Tuning a nanobody against bacterial ribosomal protein uL23

The nanobody covers a patch of the large ribosomal subunit protein uL23 where a helix lies beside a strand and its neighbouring loops. Valines and alanines offer nonpolar surface there, bordered by aspartates, a glutamate and an arginine.

Target: MRGTLVLLRPVITERSMTETGSGRYTFEVIKDATKQEIAAAVAEAFKVDVVDVNTMTVRGKERRLGRRIGRRPDWKKAIVTIAEGQKIERYFVEGV

Starting nanobody: QVQLVESGGGLVQPGGSLRLSCAASRSLSDFNFMGWYRQAPGKERESVASHLFESVITYADSVKGRFTISRDNAKNTVYLQMNSLKPEDTAVYYCTTWEKRTREQSWGQGTQVTVSS

Predicted complex (target, then binder):
């Protein structure tokens, strides 16, 4: 379908970095991405075997929009588990 | 704990065929991932073919067009049909599964495939 375009960015936090030790990698994905599309995209992009994908909708944070209170758009998060003994080498590039 | 029992390995001439079987002790619906890996002497274990979510099938480039992974849910069995075998396919072949509830990967004991004249 859309190949690797379903992967928008890695989600880098202290928690997500810790989970890479257990083979779990967190990404923001397009809202209508299926687990199958996400798995195929990660496998192609990083040349790893994907063994599981869990997705969830993250509610957008409240923010001020001029004189009104608004909400950032919801976004979709995916936690991708890869096969034992594999890694995604460039998943988390430390910030600048 | 799932038990995985491989069978179907053996000695075969180049160009021949073998079908490997991996019988699981539980329903295949318990596993998101089932696959075949192989390890030749002096080499790292490598992925050969895999089946994810019953719909995403992946093959190593070296086996595309020659090997076919399949499953029989009624028999709790995963297969690897290996055609046009080459000496380079000589390895111990391992079945592996990843169980979604326990988040554990399990391995069979392996079955030897030897391709030689």
């Amino acid at each position: 379908m859309r190949g690797t375009l379903v992967l928008l960015r890695p989600v880098i936090t202290e928690r997500s970095m810790t989970e890479t030790g257990s083979g779990r990698y967190t990404f923001e994905v397009i809202k209508d991405a299926t687990k199958q599309e996400i798995a195929a995209a990660v496998a192609e992009a990083f040349k790893v075997d994907v063994v599981d994908v869990n997705t969830m909708t993250v509610r957008g944070k409240e923010r001020r929009l001029g004189r009104r209170i608004g909400r950032r758009p919801d976004w979709k998060k995916a936690i991708v588990t890869i096969a034992e003994g594999q890694k995604i080498e460039r998943y988390f590039v430390e910030g600048v | 704990q799932v038990q995985l029992v491989e069978s179907g390995g053996g000695l075969v001439q180049p160009g021949g065929s073998l079908r490997l079987s991996c019988a699981a002790s539980r329903s295949l619906s318990d596993f998101n991932f089932m696959g075949w890996y192989r390890q030749a002497p002096g080499k790292e274990r490598e992925s050969v073919a895999s089946h994810l979510f019953e719909s995403v099938i992946t093959y190593a480039d070296s086996v595309k067009g020659r090997f076919t992974i399949s499953r029989d849910n009624a028999k709790n069995t995963v297969y690897l049909q290996m055609n046009s075998l080459k000496p380079e396919d000589t390895a111990v072949y391992y079945c592996t599964t990843w169980e979604k509830r326990t988040r554990e990967q399990s391995w069979g004991q392996g079955t030897q495939v030897t391709v030689s004249s």

All structures and binding changes here are computed, not measured. Numbering runs sequentially along each chain, without an antibody scheme.

At the start, the binder's F33, L52 and W98 gather around target V51, while its F53 and V56 reach the helix at K35 and Q36. Framework residues Y37 and S47 hydrogen-bond to target D49. Each variant is made from, and compared with, the best design so far, called the baseline.

1. Predicted consequence of F33Y/R103Q: strengthened binding. In CDR1, Y33 keeps the contact with target V51 and adds a hydrogen bond to D49. In CDR3, neutral glutamine replaces a positive charge close to target R24. The new bond, reduced repulsion or both could be responsible. This becomes the baseline.

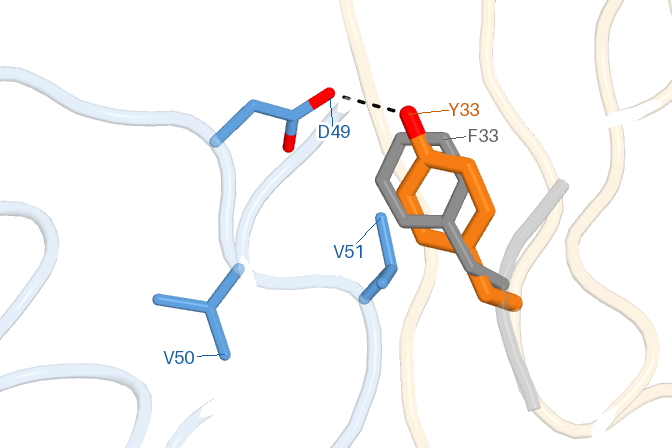
F33Y, with the old side chain gray, the new one orange, and target D49, V50 and V51 blue. Throughout, dashed lines are the polar contacts of just the one model drawn; some don't hold up in repeat predictions, and the text doesn't count them.

2. The S50D/F53L variant, modelled with the target, seems a much weaker binder and has no reliable pose. In CDR2, S50 donates a hydrogen bond to target D49, which an aspartate would likely repel. Leucine also removes the ring lying against target K35, Q36, D52 and V53. Neither is kept.

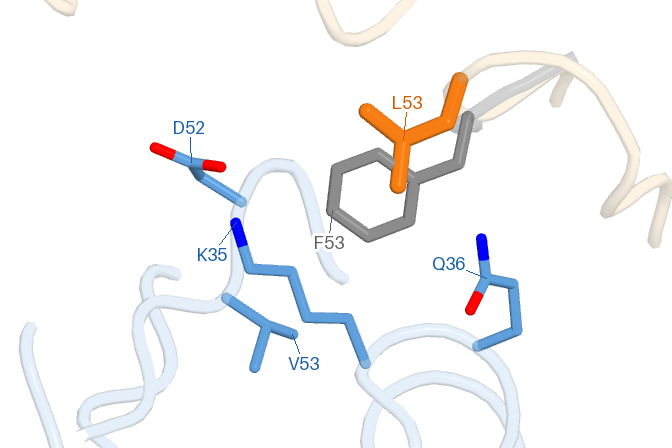
F53L laid onto the baseline pose, with target K35, Q36, D52 and V53.

3. Flagging L52E/F53Y: predicted to be far looser than the baseline, which stays. The complex cannot be placed with confidence. Binder L52 normally covers target V50 and V51, and burying a carboxylate against valines is probably costly, though the tyrosine may contribute.

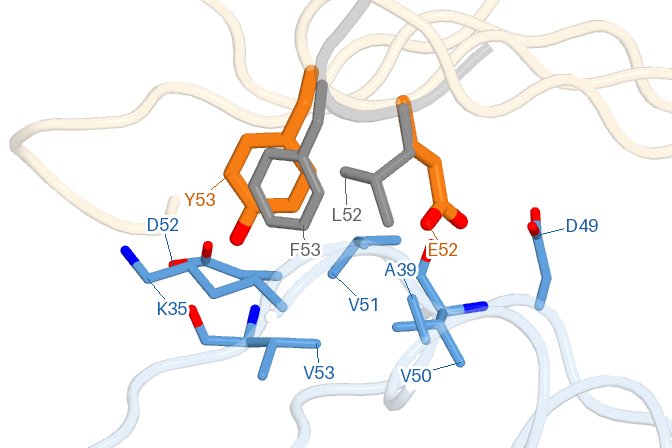
L52E/F53Y laid onto the baseline pose, with target K35, A39 and D49 through V53.

4. S50A/F53Y weakens predicted binding and is dropped. Y53 gains hydrogen bonds to target D52 and the V53 backbone, but alanine cannot make serine's bond to target D49, and binder Y33 loses that partner too. These losses may outweigh the gains. Since Y53 docks here, L52E looks the likelier problem in variant 3.

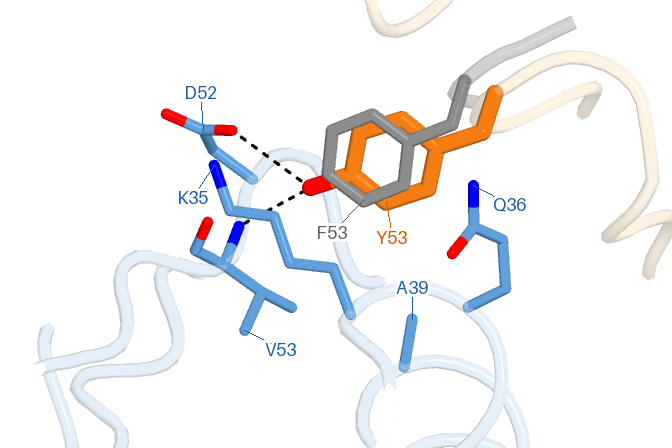
F53Y beside target K35, Q36, A39, D52 and V53.

5. Modelled in the complex, S50N/W98F appears a much stronger binder and becomes the baseline. N50 keeps the hydrogen bond to target D49 and also rests against it, although binder Y33 and Y37 lose their bonds there. In CDR3, F98 covers the same target V51, D52 and T81 as tryptophan. Asparagine's reach or the smaller ring may fit better, but their effects cannot be separated.

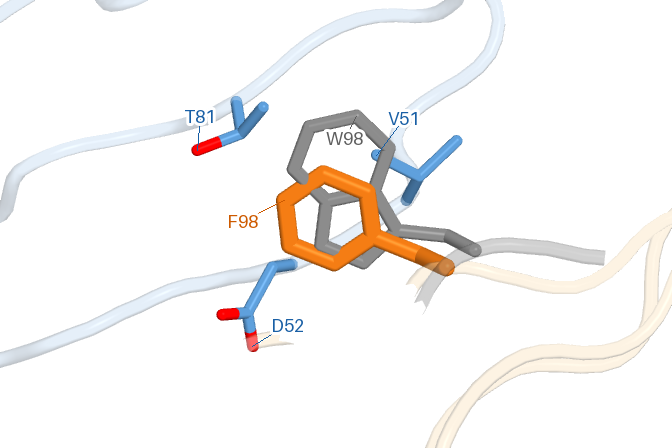
W98F against target V51, D52 and T81.

6. K100E/Q103L is expected to bind far more loosely than the baseline and is discarded. Binder K100 forms a salt bridge with target D52 and a hydrogen bond to N54, while binder Q103 bonds to target R24. Glutamate would put acid against acid and leucine's side chain cannot hydrogen-bond, plausibly explaining why no dependable pose emerges.

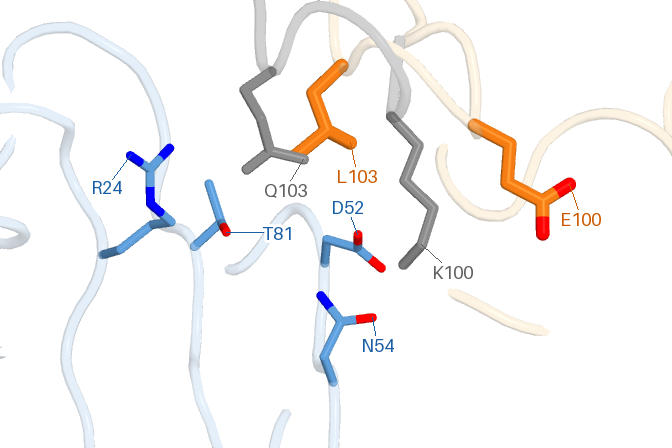
K100E/Q103L with target R24, D52, N54 and T81.

7. Computed consequence of T58A/K100Y: greatly weakened binding, with the pose uncertain. Binder T58 only grazes target D49, so losing the lysine's salt bridge to target D52 is the more likely cause, this time without a charge reversal. The baseline stands.

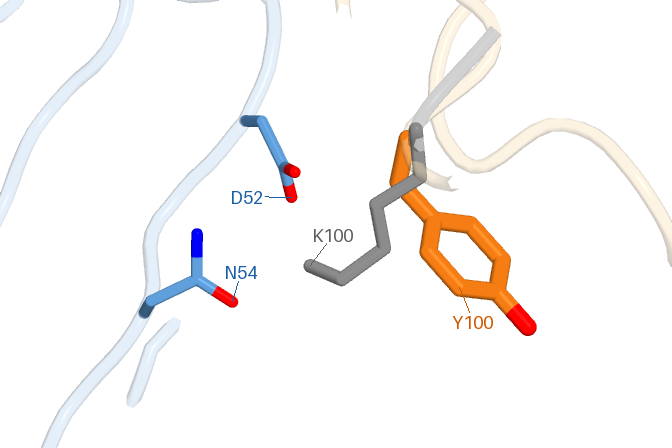
K100Y near target D52 and N54.

8. The N50F/V56P variant looks much weaker in the model and is set aside. F50 gives up asparagine's hold on target D49, and P56 loses valine's contact with target Q36. Despite new hydrogen bonds elsewhere, the binder's S47 bond and K100 salt bridge disappear. A bulky ring or a backbone-restricting proline may be displacing CDR2.

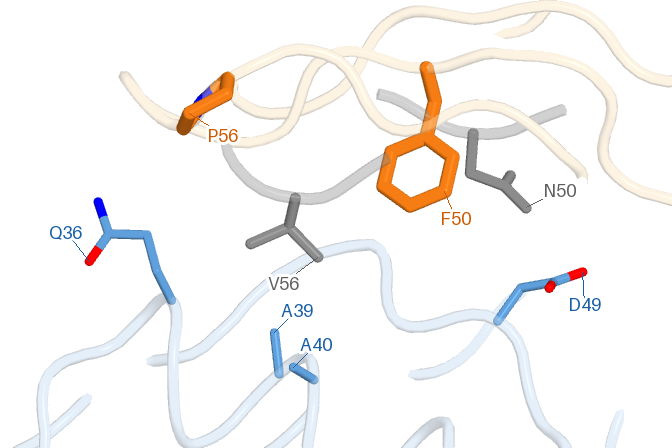
N50F/V56P with target Q36, A39, A40 and D49.

9. Flagging F53H/F98M: computed to be far looser, and not retained. No trustworthy pose remains to inspect. Histidine is smaller and more polar than the ring facing the target helix, and methionine is more flexible than the one over target V51, so both nonpolar contacts may suffer.

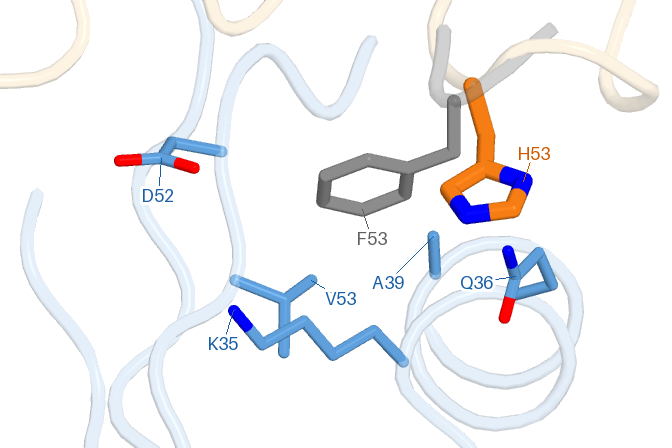
F53H laid onto the baseline pose, with target K35, Q36, A39, D52 and V53.

10. Y33P/F98W sharply weakens predicted binding and is rejected. The nanobody docks differently: both positions leave target V51, with P33 meeting target L5 and L8, and W98 meeting L8 and I30. Earlier designs carry W98 at the original site, which points to proline, perhaps through distortion of CDR1.

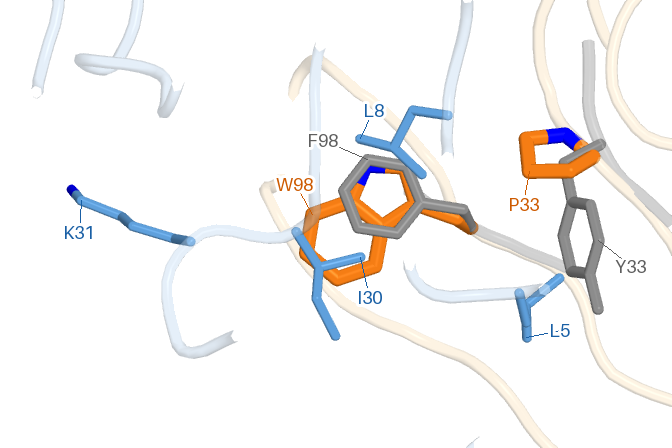
Y33P/F98W with the old binder laid onto the new pose, near target L5, L8, I30 and K31.

11. The modelled M34V/E54D variant seems a stronger binder and becomes the baseline. Neither position touches the target consistently, before or after. Elsewhere, binder Y37 regains its bond to target D49 and binder V56 gains contact with A39. An indirect adjustment of CDR1 or CDR2 is possible, but the contacts do not establish the cause.

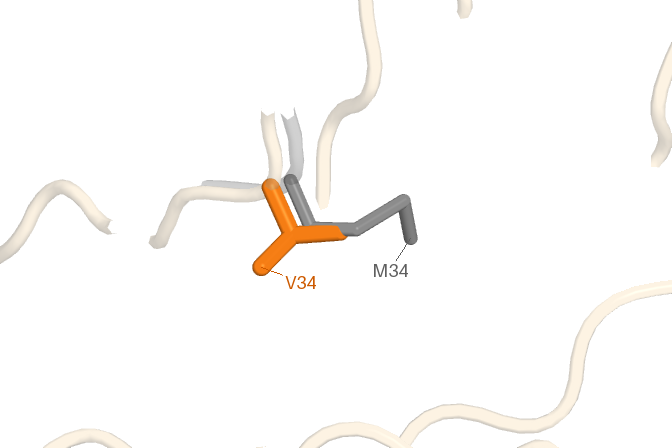
M34V, with no target residue close enough to draw.

12. F53L/V56L is predicted to be looser than the baseline, which holds. L53 keeps target K35 and Q36 but loses A39 and V53, while L56 keeps target A39 and A40 but loses Q36. A new hydrogen bond from binder S55 to Q36 apparently fails to offset the reduced coverage.

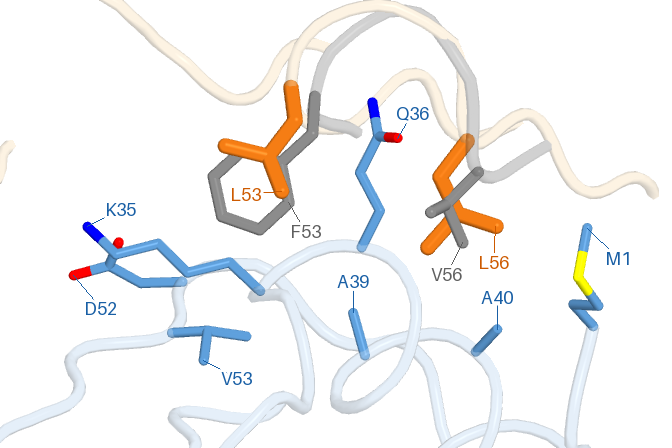
F53L/V56L with target residues including K35, Q36, A39, A40 and V53.

13. Expected consequence of Y33W/F98W: weakened binding, so neither is kept. Both tryptophans retain their predecessors' contacts around target V51, but binder V56 slips off target A39 and binder Q105 off A83. The larger rings may nudge the interface edges apart.

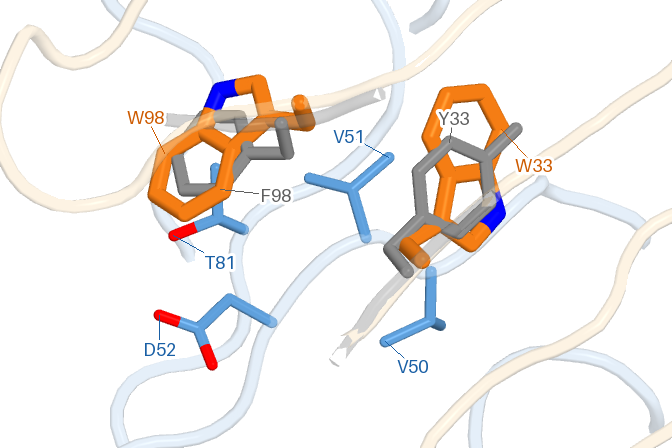
Y33W/F98W around target V50, V51, D52 and T81.

14. The Y33F/V56T variant, as modelled, binds much more weakly and is dropped. F33 touches target V50 as well as V51. T56 only brushes target Q36, whereas valine covers Q36, A39 and A40, suggesting that a hydroxyl suits this spot poorly. Binder S47 and N50 also lose their bonds to target D49, though N32 and Q103 gain bonds to target D52.

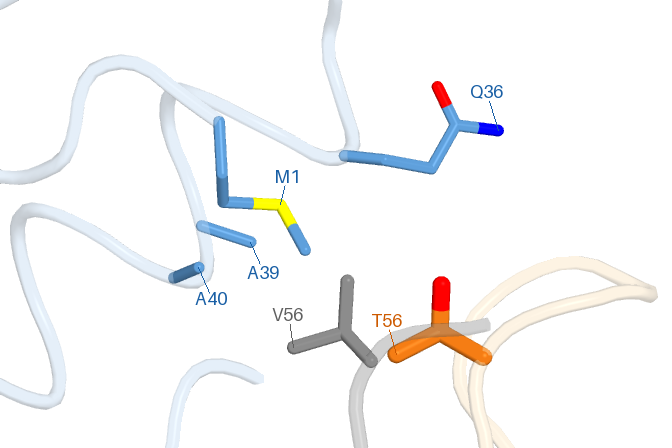
V56T beside target M1, Q36, A39 and A40.

15. Flagging L52K/F98M: predicted to be far looser, with no credible pose, leaving the baseline unchanged. Lysine, like glutamate earlier, brings charge to where leucine covers target V50 and V51. Methionine again removes the ring over target V51, D52 and T81, so either substitution could account for the loss.

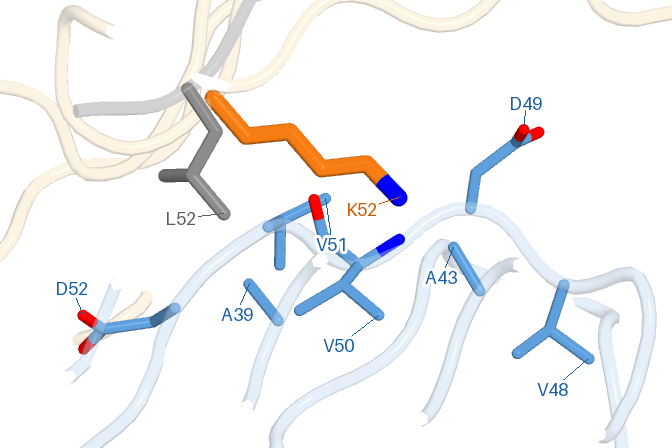
L52K laid onto the baseline pose, with target A39, A43 and V48 through D52.

16. F53W/F98Y weakens computed binding and is not carried forward. W53 still meets target K35, Q36, A39 and V53, and Y98 still meets target V51, D52 and T81. These preserved contacts do not explain the decline.

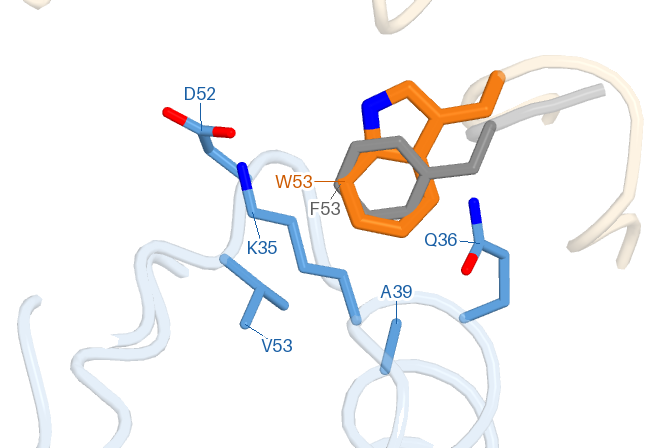
F53W against target K35, Q36, A39, D52 and V53.

17. In the modelled complex, F53T/V56N seems a much weaker binder and is discarded. T53 has no lasting target contact, probably because it lacks phenylalanine's reach. N56 trades valine's spread across target Q36, A39 and A40 for a hydrogen bond to the Q36 backbone.

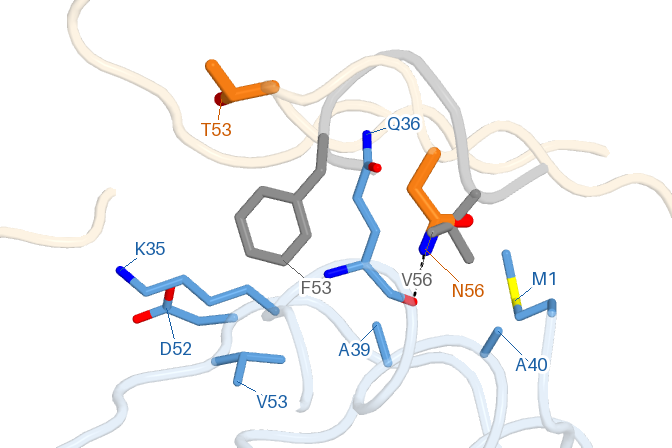
F53T/V56N with target residues including K35, Q36, A39, A40 and V53.

The best design is variant 11, which carries F33Y/M34V/S50N/E54D/W98F/R103Q and is predicted to bind far better than the start, with a confidently modelled interface.

Final nanobody: QVQLVESGGGLVQPGGSLRLSCAASRSLSDFNYVGWYRQAPGKERESVANHLFDSVITYADSVKGRFTISRDNAKNTVYLQMNSLKPEDTAVYYCTTFEKRTQEQSWGQGTQVTVSS

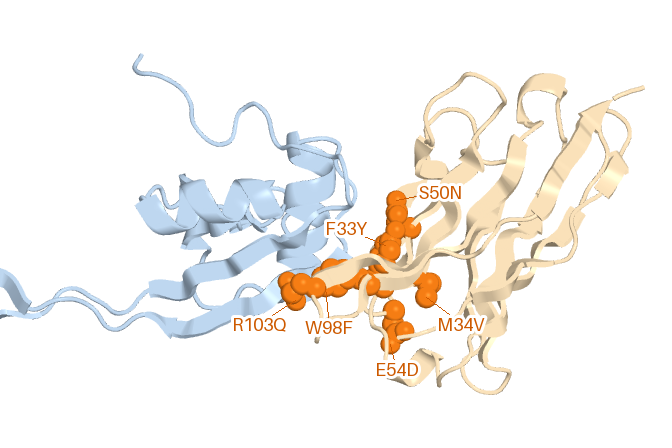
The final complex, with the target pale blue, the binder pale orange and side chains that differ from the start as orange spheres.

Since substitutions come in pairs here, preferences at single positions are inferences. The predictions favor a nonpolar centre, with binder Y33, L52 and F98 around target V51, and binder F53 and V56 against the helix. Around it they favor matched polar partners: binder Y37, S47 and N50 bonding to target D49, a positive K100 at target D52, a neutral Q103 at target R24, and Q105 and W107 at target E84. The binder's V34/D54 pair appears to help indirectly.

The predictions argue against charge at binder position 52, acids facing the target's aspartates, proline at 33 or 56, and polar replacements for V56. Extra bulk is no shortcut either: variants that enlarge the rings at 33, 53 or 98 to tryptophan are all predicted to bind more weakly, even when those rings keep their contacts.